Substitutions in an antibody Fv modelled against UPF0125 protein COA74_01000

The surface covered by the starting antibody centred on a β-strand of the target, UPF0125 protein COA74_01000 from Pseudomonadota. Both CDR3 loops lay along this strand, and the footprint extended to another strand, a nearby helix and the C-terminal tail. All structures and outcomes described here were computed predictions, and none was verified by measurement.

Target sequence: MIDVEIAYAQPDKQTLLILQVDKDCTAIEAVRLSGIVDEYPEINLQVAKLGIFSKACDNDYKLKAGDRVEIYRPLLADPKEIRKRRAAEMAAAKMAAKAATKKTLS

Starting antibody: VH: EVQLLESGGGLVQPGGSLRLSCAASGFMSKLKFMSWVRQAPGKGLEWVSTILSGRDYTYDAESVKGRFTISRDNSKNTLYLQMNSLRAEDTAVYYCAKHNLYLVIDRNNPGDHPWGQGTLVTVSS VL: QSALTQPRSVSGSPGQSVTISCTGTRSDIGSTFFASWYQQHPGKAPKVIIYDNSRRASGVPDRFSGSKSGNTASLTISGLQAEDEADYYCSANYNFKMLFGGGTKVTVL

Residues were numbered sequentially along each chain, not by an antibody numbering scheme.

Mutant 1. The heavy-chain L52F, light-chain N95Q mutant was predicted to bind less avidly than the running best, at this point the starting design. Heavy-chain Leu52 in CDR-H2 had only grazed target Ser34. Light-chain Asn95 in CDR-L3 had paired its backbone with target Ile18, hydrogen-bonded to the backbone of target Gln20 and packed against that residue. The mutant could not be placed reliably, so its contacts were unknown. Both side chains grew, and either might have disturbed the fit.

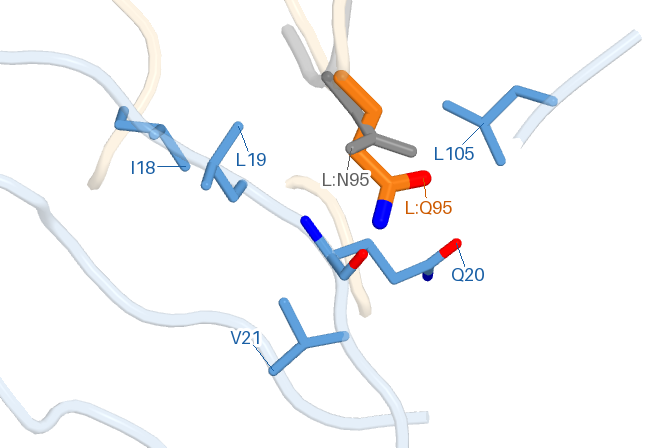
Light-chain N95Q laid onto the earlier pose near target Ile18, Leu19 and Gln20, with the old side chain gray, the new one orange and target residues blue. In every panel, a dashed line is a polar contact in that particular model; only those that persist from model to model count as bonds in the text.

Mutant 2. The light-chain S31N variant lost predicted affinity. Ser31 in CDR-L1 had made a hydrogen bond involving the backbone with target Asp3. Such a bond need not depend on the side chain, and no dependable pose emerged for Asn31, so the contacts left the loss unexplained.

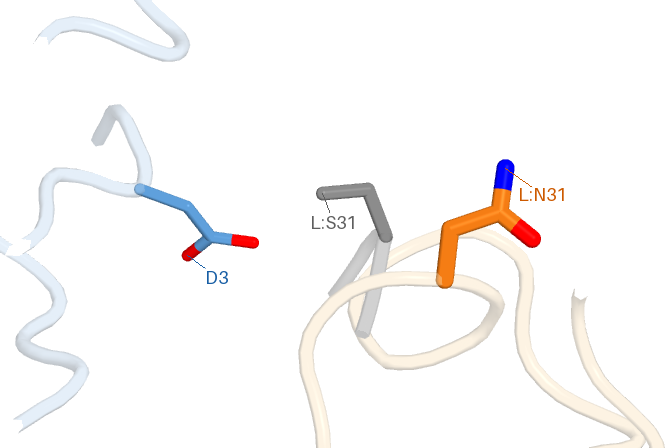
Light-chain S31N laid onto the earlier pose, beside target Asp3.

Mutant 3. The computed effect on affinity of heavy-chain I105L with D106N was detrimental. In CDR-H3, Ile105 had paired its backbone with target Gln14, while Asp106 had packed against target Lys13 and formed a salt bridge with it. The new binding mode was uncertain. Neutral asparagine cannot form that bridge, and leucine lacks the β-branching that favors an extended backbone, so either could have been responsible.

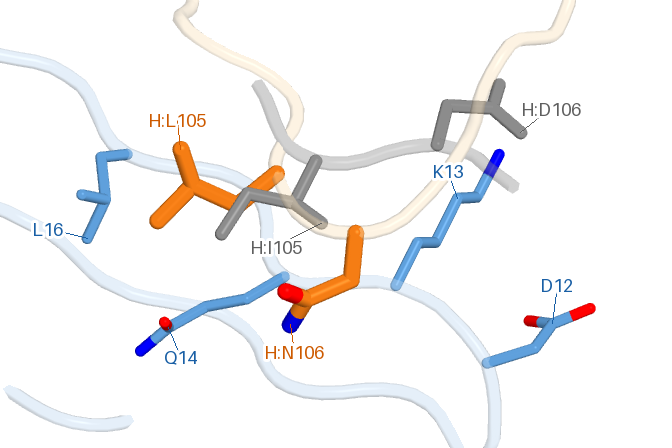
Heavy-chain I105L and D106N with target Asp12, Lys13, Gln14 and Leu16.

Mutant 4. Light-chain F34M appeared detrimental to binding in the model. Phe34 in CDR-L1 had rested on target Leu16 and Ile18, whose side chains form a hydrophobic patch on one face of the strand. The mutant settled into no clear position. Methionine is also hydrophobic, but a flat, rigid ring probably covered this patch better than a flexible chain.

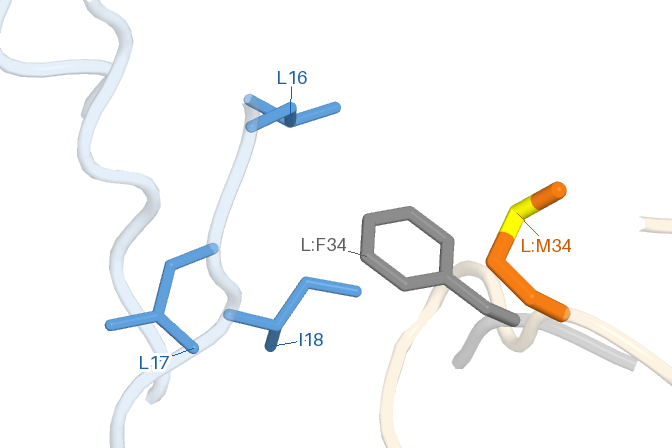
Light-chain F34M with target Leu16, Leu17 and Ile18.

Mutant 5. The binder with light-chain S31Y and N95Y was a weaker predicted hit than the running best. Ser31 had bonded to target Asp3, and Asn95 to target Ile18 and Gln20. No trustworthy complex was obtained. Large rings replacing small polar side chains might have crowded the interface, although the effects of the two positions could not be separated.

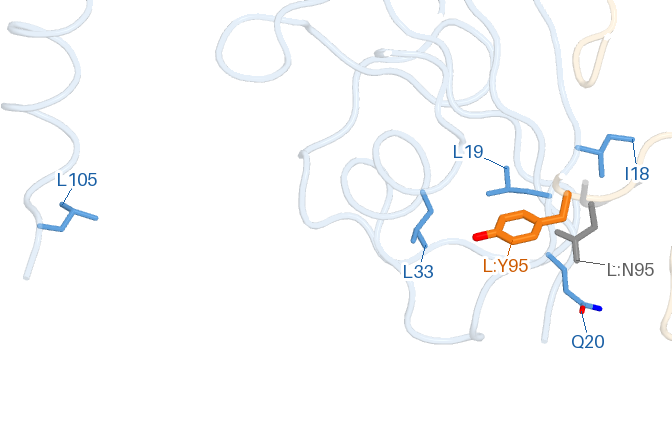
Light-chain N95Y with target Ile18, Leu19, Gln20 and Leu33.

Mutant 6. In the heavy-chain K32Y, Y102H variant, the modelled interaction with the target was weakened. Lys32 in CDR-H1 had lain against target Glu39, and Tyr102 in CDR-H3 had spanned target Thr15, Leu17 and Glu39. The new contacts could not be established. The pair removed a positive charge beside an acidic residue and made the ring at 102 smaller and more polar, both plausible costs.

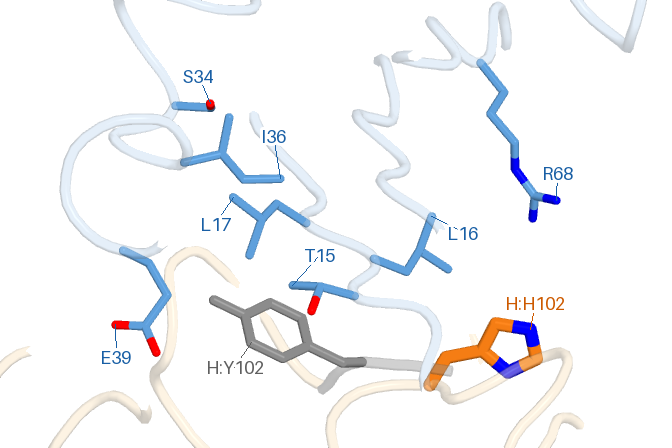
Heavy-chain Y102H with target Thr15, Leu17, Ser34 and Glu39.

Mutant 7. The heavy-chain Y102F, light-chain Y94D mutant was expected to bind less avidly than the running best. Heavy-chain Tyr102, which had packed between the target's strand and helix, lost only its hydroxyl. Light-chain Tyr94 in CDR-L3 had hydrogen-bonded to target Asp3 and Gln20 and packed on Asp3 and Ile18. The pose was unresolved. Aspartate at 94 removed the ring and would have put a negative charge near target Asp3, a likely penalty, but Y102F may also have contributed.

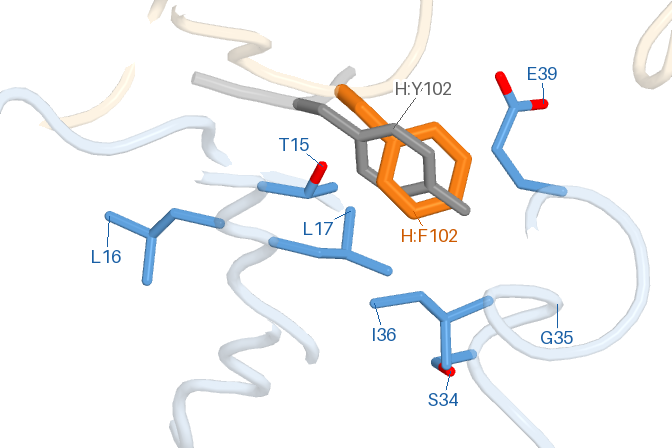
Heavy-chain Y102F with target Thr15, Leu17, Ser34, Gly35 and Glu39.

Mutant 8. The variant carrying heavy-chain S53Y and light-chain T32V lost computed affinity. Heavy-chain Ser53 in CDR-H2 had made marginal contact with target Asp38, and light-chain Thr32 in CDR-L1 had leaned on target Ile18. Valine would seem suited to an isoleucine neighbor, whereas tyrosine added considerable bulk, but without a credible pose the loss could not be assigned to either.

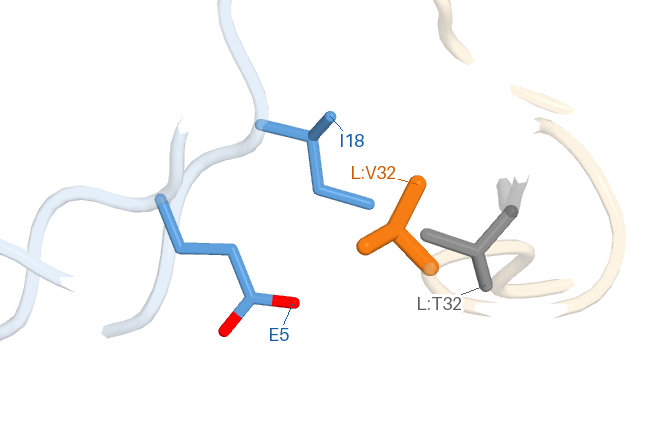
Light-chain T32V laid onto the earlier pose, near target Glu5 and Ile18.

Mutant 9. For heavy-chain V104T, the predicted effect on affinity was detrimental. Val104 in CDR-H3 had packed against target Lys13, and the mutant's placement was doubtful. Threonine has nearly the shape of valine but exchanges a methyl for a hydroxyl, suggesting that a nonpolar surface was preferred here, perhaps against the lysine's hydrocarbon stem.

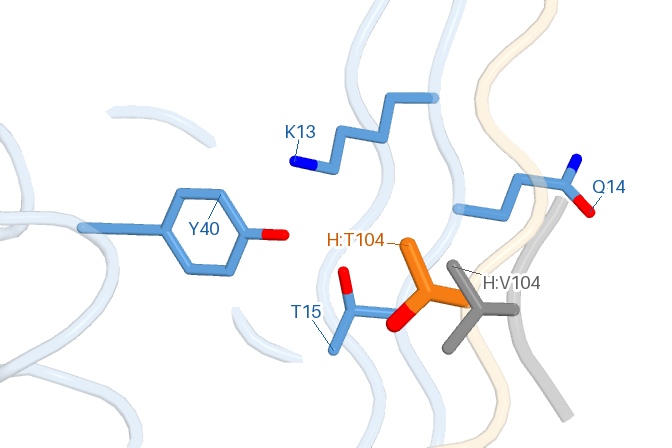
Heavy-chain V104T with target Lys13, Gln14, Thr15 and Tyr40.

Mutant 10. Heavy-chain L103N with light-chain F34Y appeared highly beneficial to predicted binding. At heavy-chain 103 in CDR-H3, asparagine kept the backbone pairing with target Leu16 but gave up leucine's packing on it. Light-chain Tyr34 still covered target Leu16 and Ile18, and now also packed on Glu5 and hydrogen-bonded to Glu5 and Arg68. The pose shifted, and light-chain Thr32 left target Ile18. A hydroxyl-tipped ring plausibly suited a hydrophobic patch with a charged rim, though neither substitution was tested alone. Both were carried forward in the new running best.

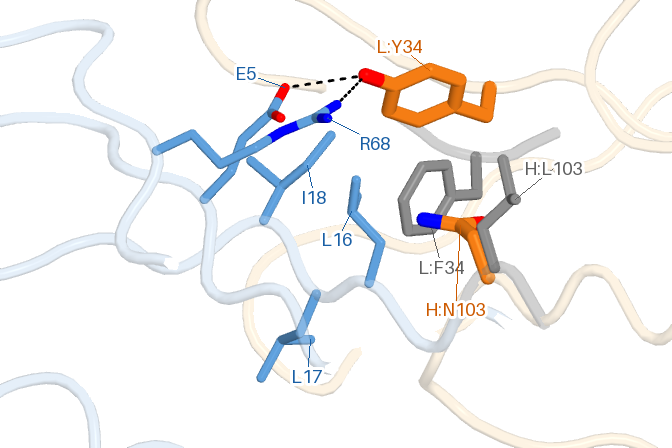
Light-chain F34Y and heavy-chain L103N with target Glu5, Leu16, Ile18 and Arg68.

Mutant 11. The binder with heavy-chain K32N and I105Y was a far weaker predicted hit than the running best. Lys32 had by then been hydrogen-bonding to the backbone of target Glu39, and Ile105 had remained paired with target Gln14. No convincing arrangement was found. Asparagine lacks lysine's reach and charge, and tyrosine might have upset the strand pairing, but their shares were unknown.

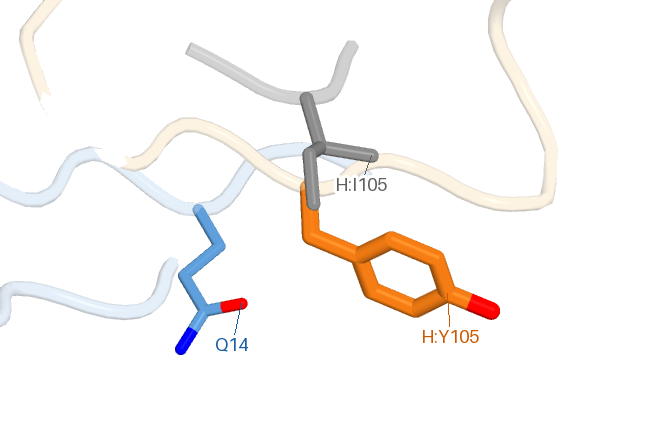
Heavy-chain I105Y laid onto the earlier pose, beside target Gln14.

Mutant 12. In the light-chain Y94T variant, the computed interaction was greatly weakened. Tyr94 had hydrogen-bonded to target Asp3 while packing on Asp3 and Ile18. The model could not position the mutant with confidence. Threonine retained a hydroxyl but was probably too short to reach Asp3 and cover Ile18, a shortcoming that aspartate in mutant 7 would have shared.

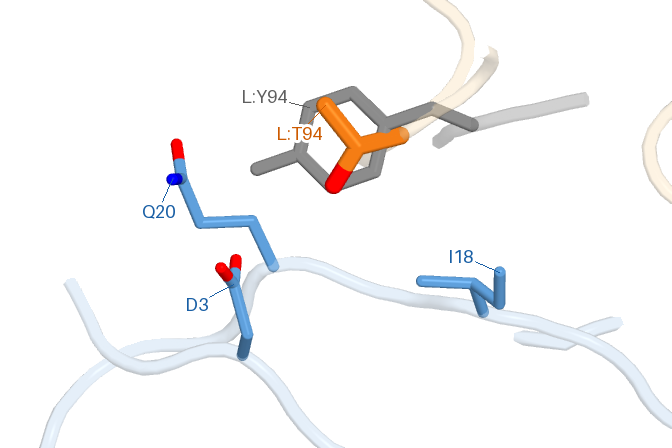
Light-chain Y94T with target Asp3, Ile18 and Gln20.

Mutant 13. The heavy-chain Y102K mutant was predicted to bind far less avidly than the running best. Tyr102 had been nestled against target Thr15, Leu16, Leu17 and Glu39, with a hydrogen bond to the backbone of Ser34. Lysine might have complemented Glu39, but it yielded no reliable pose. The site seemed to favor a broad ring with a hydroxyl, consistent with the paired mutants that carried histidine or phenylalanine here.

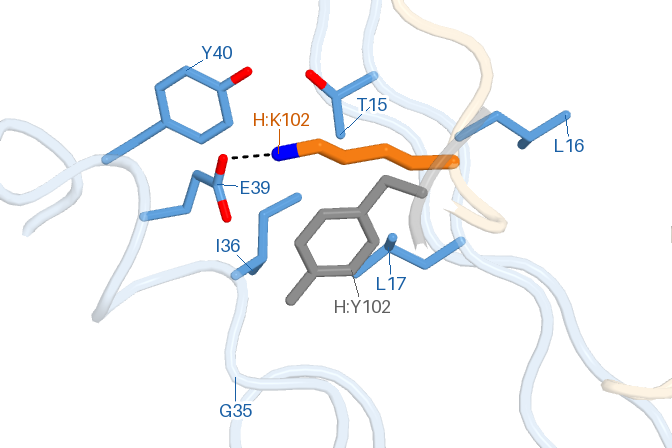
Heavy-chain Y102K with target Thr15, Leu16, Leu17 and Glu39.

Mutant 14. The heavy-chain L101P variant gained predicted affinity. Leucine and proline at this CDR-H3 position both merely brushed target Leu17. The pose shifted, and light-chain Ser31 lost its hydrogen bond to target Asp3. These contacts did not account for the gain, though proline may have stiffened the loop just before Tyr102. The substitution was kept in the running best.

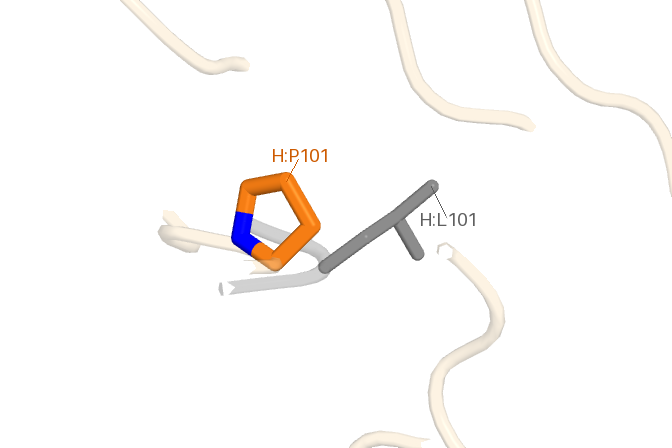
Heavy-chain L101P, with the old binder laid onto the new pose and no target residue near enough to draw.

Mutant 15. The expected effect on affinity of heavy-chain N103L with light-chain N95S was detrimental. The restored heavy-chain Leu103 kept the backbone pairing with target Leu16 and packed on it again. Light-chain Ser95 preserved the hydrogen bonds to the backbones of target Ile18 and Gln20 but packed on Leu19 instead of Gln20, which light-chain Tyr94 now lay against. These contacts gave no clear reason for the loss, and added hydrophobic packing was no guarantee of improvement.

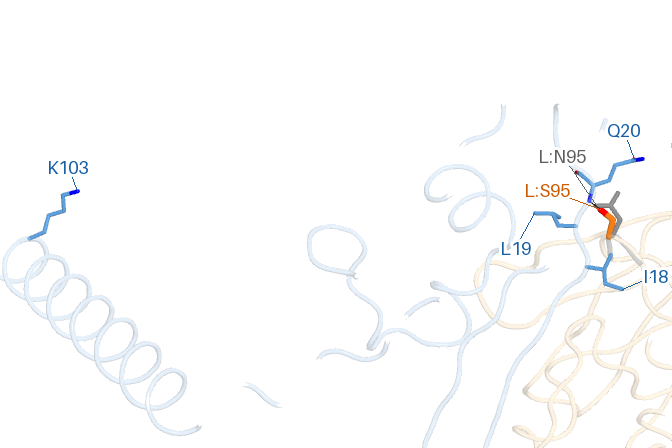
Light-chain N95S with target Ile18, Leu19 and Gln20.

The best design overall was mutant 14, carrying heavy-chain L101P and L103N and light-chain F34Y. It was predicted to bind far better than the starting design, with moderate confidence in the modelled interface.

Final antibody: VH: EVQLLESGGGLVQPGGSLRLSCAASGFMSKLKFMSWVRQAPGKGLEWVSTILSGRDYTYDAESVKGRFTISRDNSKNTLYLQMNSLRAEDTAVYYCAKHNPYNVIDRNNPGDHPWGQGTLVTVSS VL: QSALTQPRSVSGSPGQSVTISCTGTRSDIGSTFYASWYQQHPGKAPKVIIYDNSRRASGVPDRFSGSKSGNTASLTISGLQAEDEADYYCSANYNFKMLFGGGTKVTVL

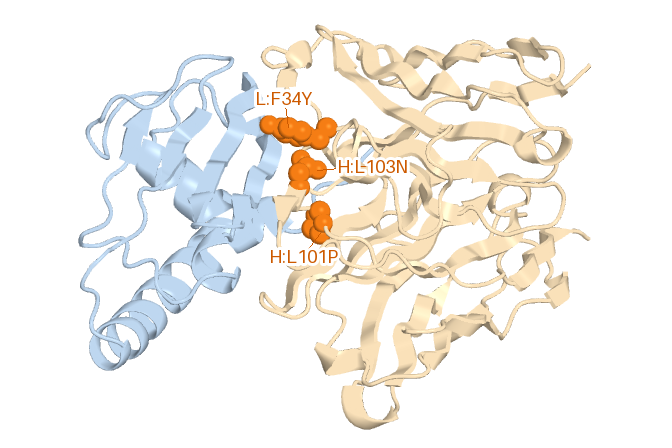
The final complex, with the target pale blue, the binder pale orange and the side chains that differ from the start as orange spheres.

The predictions favored a binder that paired backbone to backbone along the target's strand and the loop before it: heavy-chain Asn103, Ile105 and Arg107 with target Leu16, Gln14 and Asp12, and light-chain Asn95 with target Ile18. Around this pairing they favored tyrosines that combined packing with hydrogen bonding. Heavy-chain Tyr102 covered target Thr15 and Leu17 and reached the backbone of Ser34 and Gly35, light-chain Tyr94 covered target Ile18 and reached Asp3 and Gln20, and light-chain Tyr34 covered target Leu16 and reached Glu5. Proline was preferred to leucine at heavy-chain 101, and valine to threonine at 104.

Further contacts, not tested individually, came from light-chain Phe96 on target Leu17 and Leu19, salt bridges from heavy-chain Lys32 and Arg55 to target Glu39 and Asp38, and heavy-chain Tyr57, Tyr59 and Glu62 along the target's C-terminal region. The predictions argued against removing the rings at heavy-chain 102 and light-chain 34 and 94, or enlarging light-chain Ser31. More tentatively, they discouraged replacing heavy-chain Lys32, Ile105 or light-chain Asn95, and adding negative charge near target Asp3, where light-chain Asp28 already sat close.